# Fitting a nanobody to the strands of a copper-binding protein

The surface this nanobody covers is made mostly of β-strands, with charged side chains beside a stretch of methionines and other hydrophobic residues. It belongs to a copper-binding protein from Burkholderiales.

Target sequence: MPTAAAAAAATEPARNSLPWAEAEVRRVDAAAGKISLKHGDIKNLDMPPMTMVFQLRDKALLGNLKAGDRVRFTADKVNGSYTVVDIQPLP

Starting nanobody: EVQLVESGGGLVQTGGSLRLSCTASGSLLKFFLMGWYRQVPGTQYELVAGIFDDGSTDYEDSVKGRFTISRDNAKNTLYLQMNSLKPEDTGMYYCAGDPYDKTGMSWGQGTQVTVSS

Predicted structure:
């Protein structure tokens, strides 16, 4: 079983360690569970910097994010869909 | 599966205008986001202008006030009006559509825009 030291990760589904990427939020669509990100390199997807819409794995990840926010995030293809796995504001 | 075909590229002087068109083989309403991307030197793609399903737009800062994205759903056509062109606007311009299921973008073949001094 995961330890208490992994408590922040224990609320997430099982996942691989994914590299963080950075982005500016361009648009949030909470009803559709989608977010448009102007992002840097996403190494695990071999994706260069661009702006792209992602599906959110969990709508709760949105928190209070809004257009203009700077974020760090992880992403992967989940069942063939480009998906944000984790996302949080940058300080 | 929707095919996208761009047209309207060409050679133009600094300060000139071009209008790009992108005709789809099916309904544009399948896309959550449609947009024009340009390839900057290297491997980087820049979203120059995008239009979301609700009609809201997103522009790269360097083109705001000079470029206008629009669409005609009856003609299944996306447009980019490019005014006050500068040499740094030179590049291959791609029409792209991002479907609601996020399985991957549909891309056109690209149309070259060259802005001379």
């Amino acid at each position: 079983m995961p330890t208490a030291a992994a408590a922040a990760a224990a609320t997430e589904p099982a996942r691989n360690s994914l590299p963080w990427a950075e982005a500016e939020v361009r648009r949030v669509d909470a009803a559709a569970g989608k977010i448009s990100l102007k992002h840097g390199d996403i190494k695990n997807l071999d994706m260069p910097p661009m702006t792209m819409v992602f599906q959110l794995r969990d709508k709760a990840l949105l928190g209070n994010l809004k257009a203009g926010d700077r974020v760090r995030f992880t992403a992967d293809k989940v069942n063939g869909s480009y998906t944000v796995v984790d996302i949080q504001p940058l300080p | 599966e929707v095919q996208l075909v761009e047209s309207g590229g060409g050679l133009v002087q600094t300060g000139g205008s071009l209008r790009l068109s992108c005709t789809a083989s099916g309904s544009l309403l399948k896309f959550f986001l449609m947009g024009w991307y340009r390839q900057v030197p290297g491997t980087q793609y820049e979203l120059v202008a995008g239009i979301f399903d609700d009609g809201s737009t997103d522009y790269e800062d360097s083109v705001k006030g000079r470029f206008t994205i629009s669409r005609d759903n009856a003609k299944n056509t996306l447009y980019l009006q490019m005014n006050s062109l500068k040499p740094e606007d030179t590049g291959m311009y791609y029409c792209a559509g991002d479907p609601y299921d996020k399985t991957g973008m549909s891309w056109g073949q690209g149309t070259q825009v060259t802005v001379s001094s």

Every structure and binding effect described here is a computational prediction, not a measurement. Numbering is sequential along each chain, rather than following an antibody scheme. Each variant is built on and compared with the reference, the best design so far. All substitutions are in the binder, mainly in its binding loops, CDR1, CDR2 and CDR3.

## Lys102 to Phe

Problem: What would you expect from changing Lys102 to Phe in CDR3?

Solution: Expect weaker binding. Lys102 lies against target Lys34, Val53, Phe54 and Ser81 and hydrogen-bonds to the Val53 backbone. Phe adds contact with target Gln55 but cannot make that bond. Binder Phe32 and Tyr100 also lose contacts, suggesting that the bulky ring disturbs its surroundings.

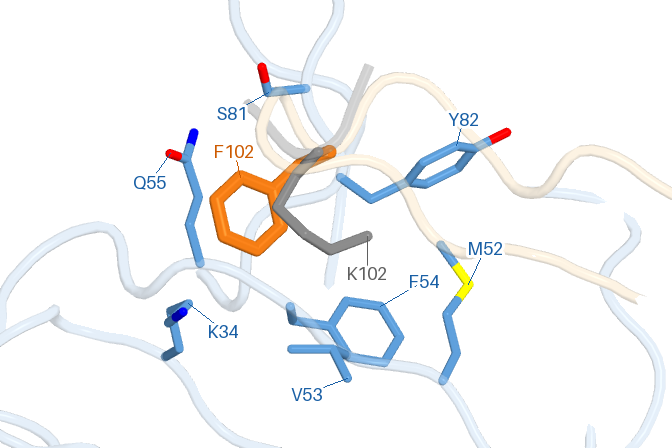
Lys102 to Phe near target Lys34, Val53 and Gln55, with the old side chain gray, the new one orange and target residues blue. These views use one predicted model apiece and draw its polar contacts as dashes; a bond that most other predictions lack is treated as absent in the text.

## Asp98 to Leu

Problem: Would changing Asp98 to Leu in CDR3 destabilise the complex?

Solution: Yes, severely, according to the prediction. Asp98 hydrogen-bonds to the backbone of target Val53, and the variant has no reliable placement. Leu is similar in size but nonpolar, so it may leave that backbone without a partner.

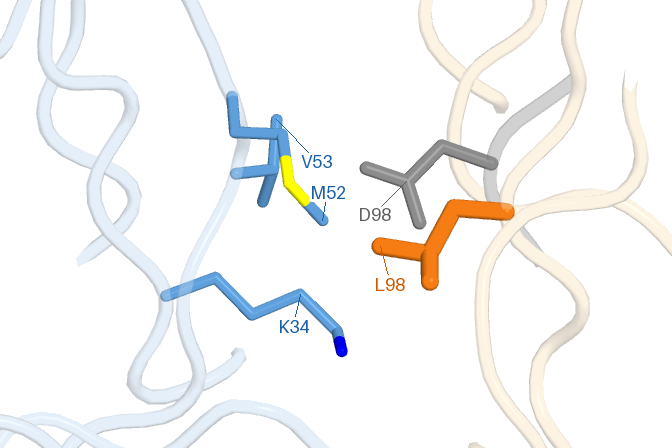
Asp98 to Leu near target Lys34, Met52 and Val53.

## Lys30 to Arg, Leu33 to Phe, Pro99 to Gly

Problem: With Lys30 to Arg, Leu33 to Phe and Pro99 to Gly, is the binder stronger or weaker?

Solution: Much weaker in the model, with no convincing fit. Of the original residues, only Leu33 in CDR1 steadily touches the target, at Val53. Trading rigid Pro for flexible Gly might loosen CDR3, but the three effects cannot be separated.

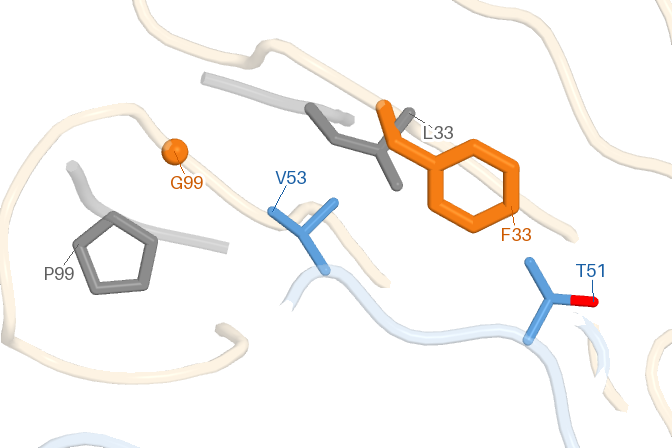
Leu33 to Phe and Pro99 to Gly near target Thr51 and Val53.

## Phe52 to Leu, Asp54 to Met, Tyr100 to Lys

Problem: How would binding shift with Phe52 to Leu, Asp54 to Met and Tyr100 to Lys?

Solution: It would likely weaken sharply. In CDR2, Phe52 rests on target Arg27 and Ser36, and Asp54 forms a salt bridge with Arg27. Tyr100's backbone bonds to target Lys34. The variant's position is uncertain; removing a ring and a negative charge beside Arg27 could contribute, as could placing Lys near Lys34.

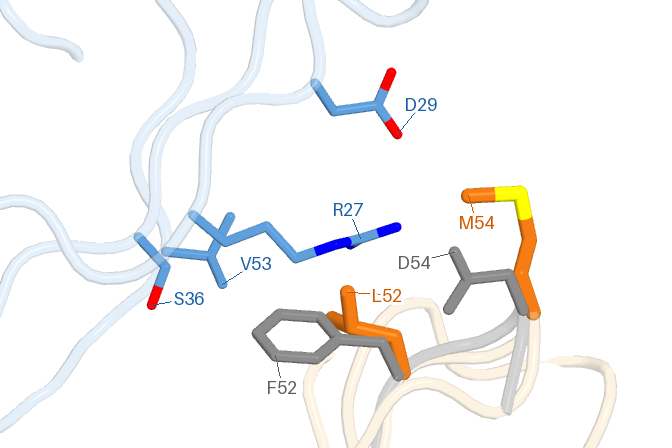
Phe52 to Leu and Asp54 to Met, overlaid on the reference pose near target Arg27 and Ser36.

## Tyr100 to Asp

Problem: What should happen if Tyr100 in CDR3 becomes Asp?

Solution: Expect binding to weaken. Asp keeps the backbone hydrogen bond to target Lys34 and adds a salt bridge to it. However, binder Asp101 loses its bond to target Ser81, while Lys102 loses its Lys34 contact and Val53 bond. The new charge pair seems to come at its neighbours' expense.

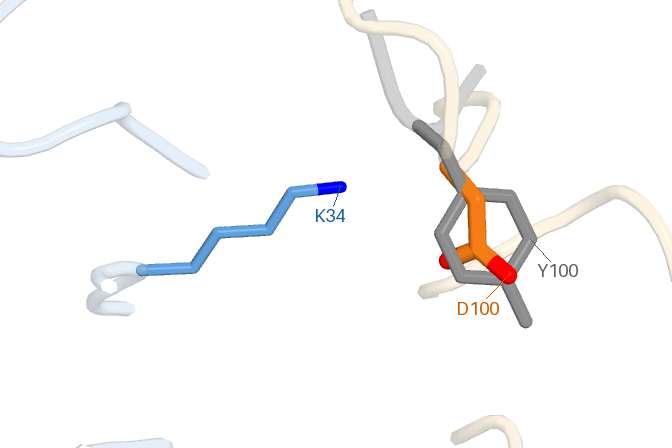
Tyr100 to Asp beside target Lys34.

## Phe52 to Glu

Problem: Would changing Phe52 to Glu destabilise the complex?

Solution: Yes, the predicted loss is large, leaving no dependable pose. Glu could in principle pair with target Arg27, but charge apparently cannot replace the flat ring lying against Arg27 and Ser36.

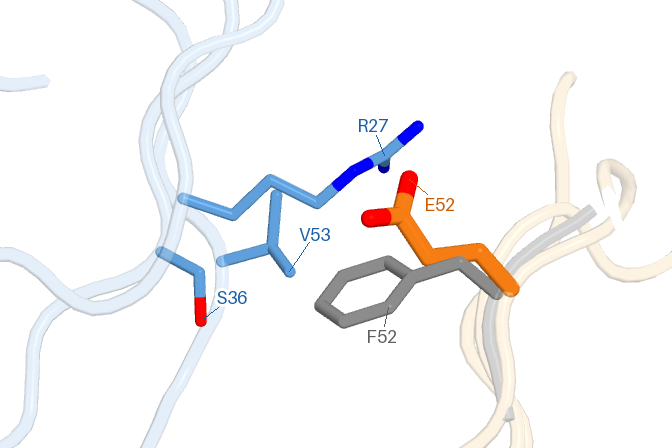
Phe52 to Glu, overlaid on the reference pose near target Arg27 and Ser36.

## Asp54 to Tyr

Problem: Does changing Asp54 to Tyr give a stronger binder or a weaker one?

Solution: A far weaker one is predicted, and its placement is unclear. Neutral Tyr cannot reproduce Asp's salt bridge with target Arg27, which plausibly helps anchor CDR2.

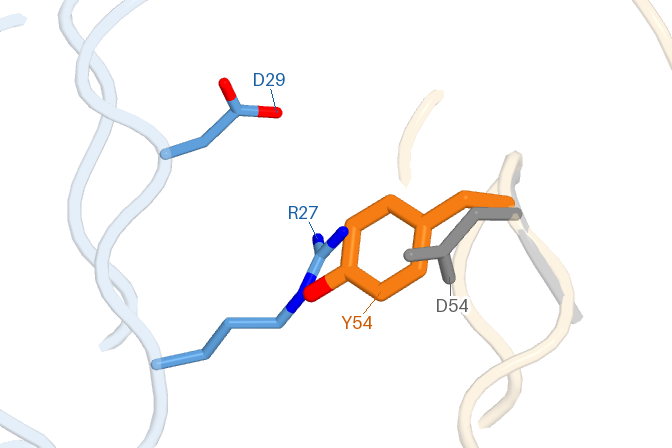
Asp54 to Tyr, overlaid on the reference pose near target Arg27 and Asp29.

## Phe52 to Thr

Problem: How would binding respond to changing Phe52 to Thr?

Solution: It would likely fall steeply, as the model finds no trustworthy arrangement. Thr offers a hydroxyl but is probably too short to cover target Arg27 and Ser36 as the ring does.

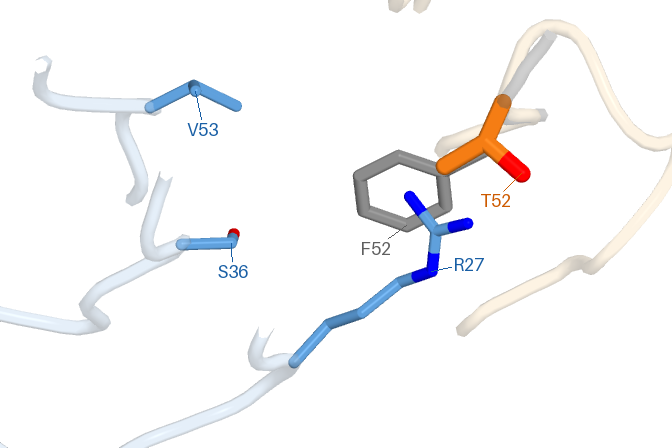
Phe52 to Thr, overlaid on the reference pose near target Arg27 and Ser36.

## Asp101 to Ile

Problem: What would you expect from changing Asp101 to Ile in CDR3?

Solution: Expect weaker binding. Asp101's backbone bonds to target Ser81, whereas Ile makes no lasting contact. Binder Tyr100 gains packing against target Lys34, and Thr103 against Lys77 and Gly80, but Lys102 loses hold of Lys34 and Val53. This suggests that Asp helps set the loop's shape.

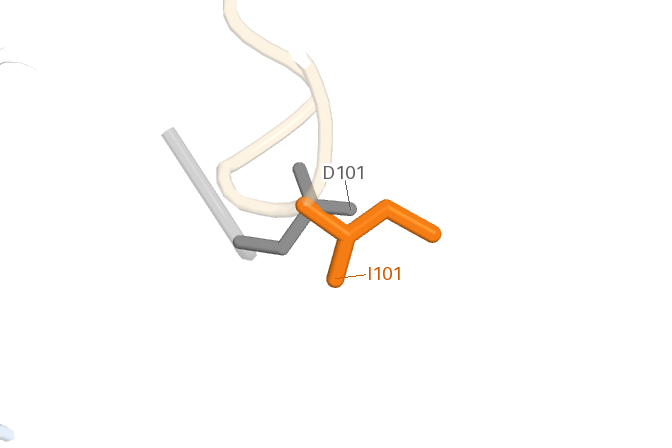
Asp101 to Ile, with no target residue close enough to draw.

## Asp54 to Trp

Problem: Would changing Asp54 to Trp make the complex less stable?

Solution: Yes, far less stable in the prediction, with no settled pose. Aromatic rings can stack on arginine, but as with Tyr, Trp seems a poor exchange for a compact salt bridge to target Arg27.

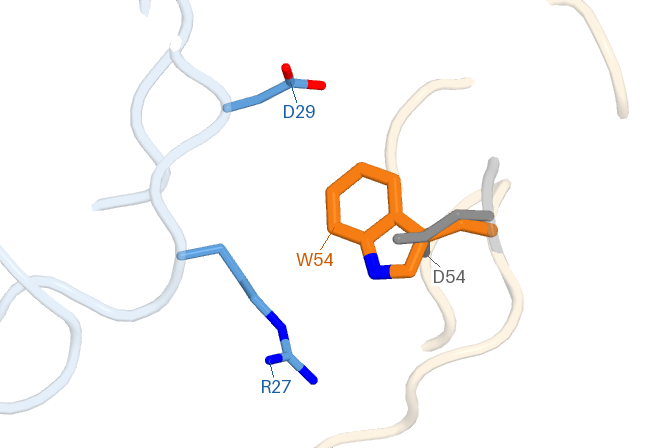
Asp54 to Trp near target Arg27 and Asp29.

## Asp58 to Ile, Asp98 to Tyr, Tyr100 to Trp

Problem: Do Asp58 to Ile, Asp98 to Tyr and Tyr100 to Trp make a stronger or weaker binder?

Solution: A much weaker one, computationally, that cannot be placed with confidence. The substitutions remove Asp58's salt bridge from CDR2 to target Arg26, replace the Asp that bonds to Val53, and add bulk near Lys34. Any of these could be responsible.

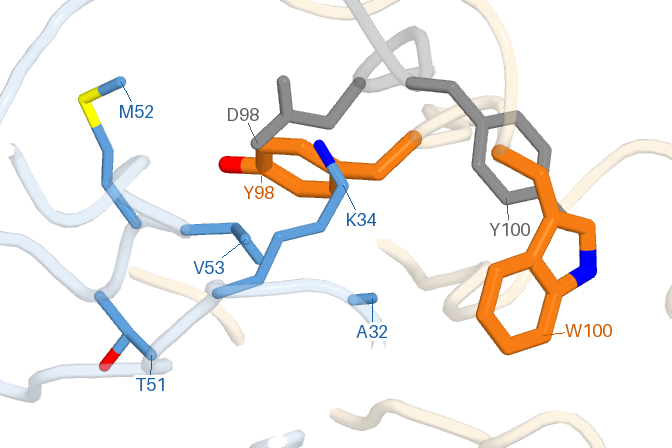
Asp98 to Tyr and Tyr100 to Trp near target Lys34, Met52 and Val53.

## Phe52 to Tyr

Problem: How would binding shift if Phe52 became Tyr?

Solution: It is predicted to strengthen, and this variant becomes the reference. Tyr keeps the ring against target Arg27 and Ser36 and adds a hydrogen bond to Ser36. Unlike Glu or Thr, it supplies a polar group while preserving the aromatic shape, which likely explains the gain.

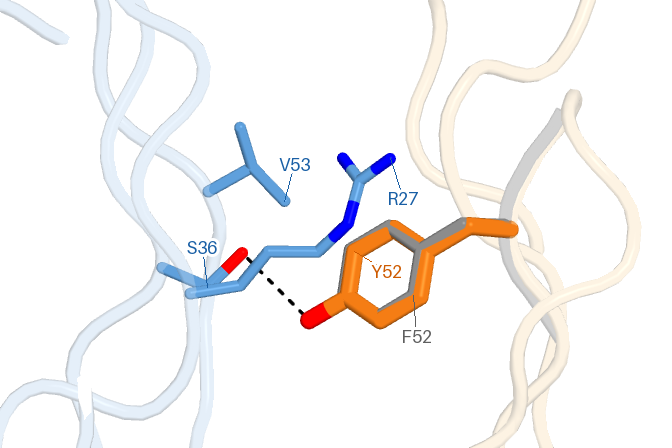
Phe52 to Tyr near target Arg27, Ser36 and Val53.

## Phe32 to Tyr

Problem: What would you expect from changing Phe32 to Tyr in CDR1?

Solution: Expect stronger binding; this substitution is carried forward too. The ring still sits against target Asp29, Lys34 and Val53, and Tyr adds hydrogen bonds to Arg27 and Asp29. A hydroxyl can both donate and accept, which suits this mix of charges. Binder Tyr52 loses its packing against target Ser36 but keeps the hydrogen bond.

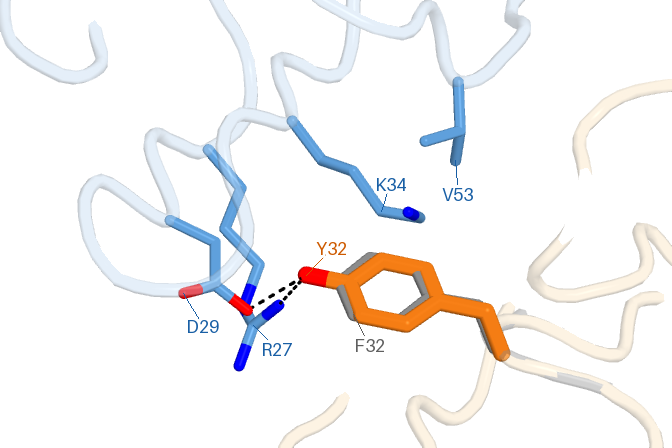
Phe32 to Tyr near target Arg27, Asp29, Lys34 and Val53.

## Ser56 to Arg, Asp58 to Asn, Asp98 to Tyr

Problem: Would Ser56 to Arg, Asp58 to Asn and Asp98 to Tyr destabilise the complex?

Solution: Yes, the modelled complex is greatly destabilised and its geometry uncertain. Ser56 in CDR2 only grazes target Arg27, but Arg there could repel it. Asn58 lacks the charge to pair with target Arg26, and Tyr98 replaces the Asp bonded to Val53. No single cause is isolated.

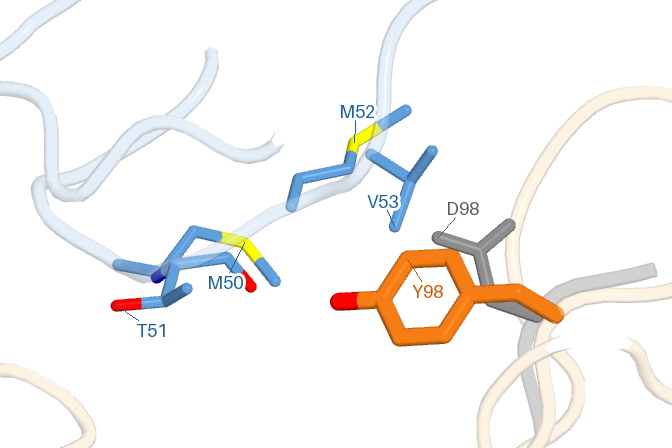
Asp98 to Tyr, overlaid on the reference pose near target Met52 and Val53.

## Leu29 to Ser, Leu33 to Phe, Lys102 to Ser

Problem: With Leu29 to Ser, Leu33 to Phe and Lys102 to Ser, is the binder stronger or weaker?

Solution: Stronger, by prediction, and all three enter the reference. In CDR1, position 29 makes no steady contact either way, and Phe33 meets target Val53 as Leu did. Ser102 gives up Lys's packing and Val53 bond, but hydrogen-bonds to target Lys34, touches Gln55 and keeps the backbone pairing with Tyr82. Binder Tyr45 loses a backbone bond to target Pro49.

Credit cannot be divided among the three. Still, the Val53 bond from position 102 is evidently dispensable here, and Phe33, part of an earlier losing combination, is tolerated.

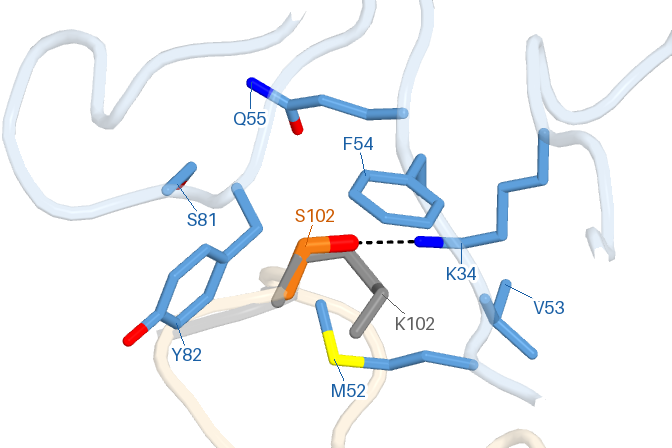
Lys102 to Ser near target Lys34, Gln55 and Tyr82.

## Tyr32 to Arg

Problem: How would binding change if Tyr32 became Arg?

Solution: It would likely drop sharply, with no credible pose remaining. Arg might pair with target Asp29, but it removes the ring against Val53 and brings positive charge near Arg27 and Lys34, a probable mismatch.

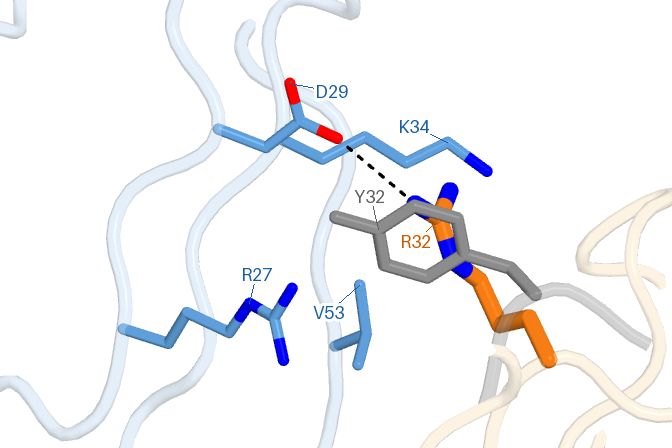
Tyr32 to Arg near target Arg27, Asp29, Lys34 and Val53.

## What this target wants

The best design carries Leu29 to Ser, Phe32 to Tyr, Leu33 to Phe, Phe52 to Tyr and Lys102 to Ser. It is predicted to bind far better than the start, with a confidently modelled interface.

Final nanobody: EVQLVESGGGLVQTGGSLRLSCTASGSLSKFYFMGWYRQVPGTQYELVAGIYDDGSTDYEDSVKGRFTISRDNAKNTLYLQMNSLKPEDTGMYYCAGDPYDSTGMSWGQGTQVTVSS

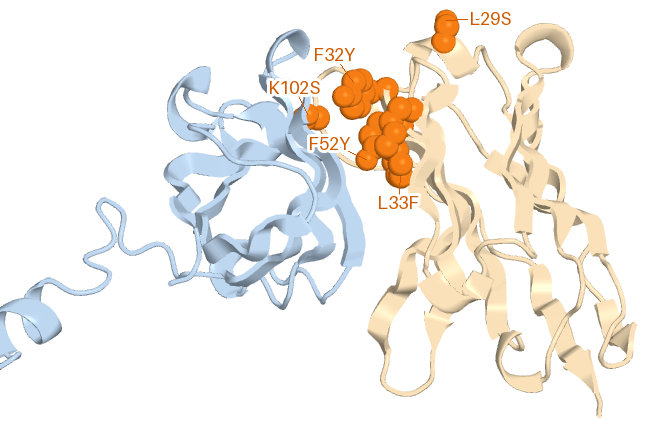
The final complex, with the target pale blue, the binder pale orange and side chains that differ from the start as orange spheres.

The predictions favor Tyr at binder positions 32 and 52, keeping the rings while adding hydrogen bonds to target Arg27, Asp29 and Ser36. They favor Asp54 opposite target Arg27 and Asp98 against the Val53 backbone. Asp58, opposite Arg26, also looks worth keeping, though it is never changed alone.

In CDR3, they favor retaining Tyr100 and Asp101, with small, polar Ser102 as part of the best combination. A hydrophobic residue at 33 covers target Val53. Binder Met105 and framework residues Tyr37, Gln44, Leu47 and Trp107 meet the target from Pro49 to Met52, though alternatives there remain untested.

The predictions argue against removing the rings at 32 and 52, replacing the interface aspartates with hydrophobic or aromatic residues, putting Phe at 102, or adding a charge pair at the cost of neighbouring contacts.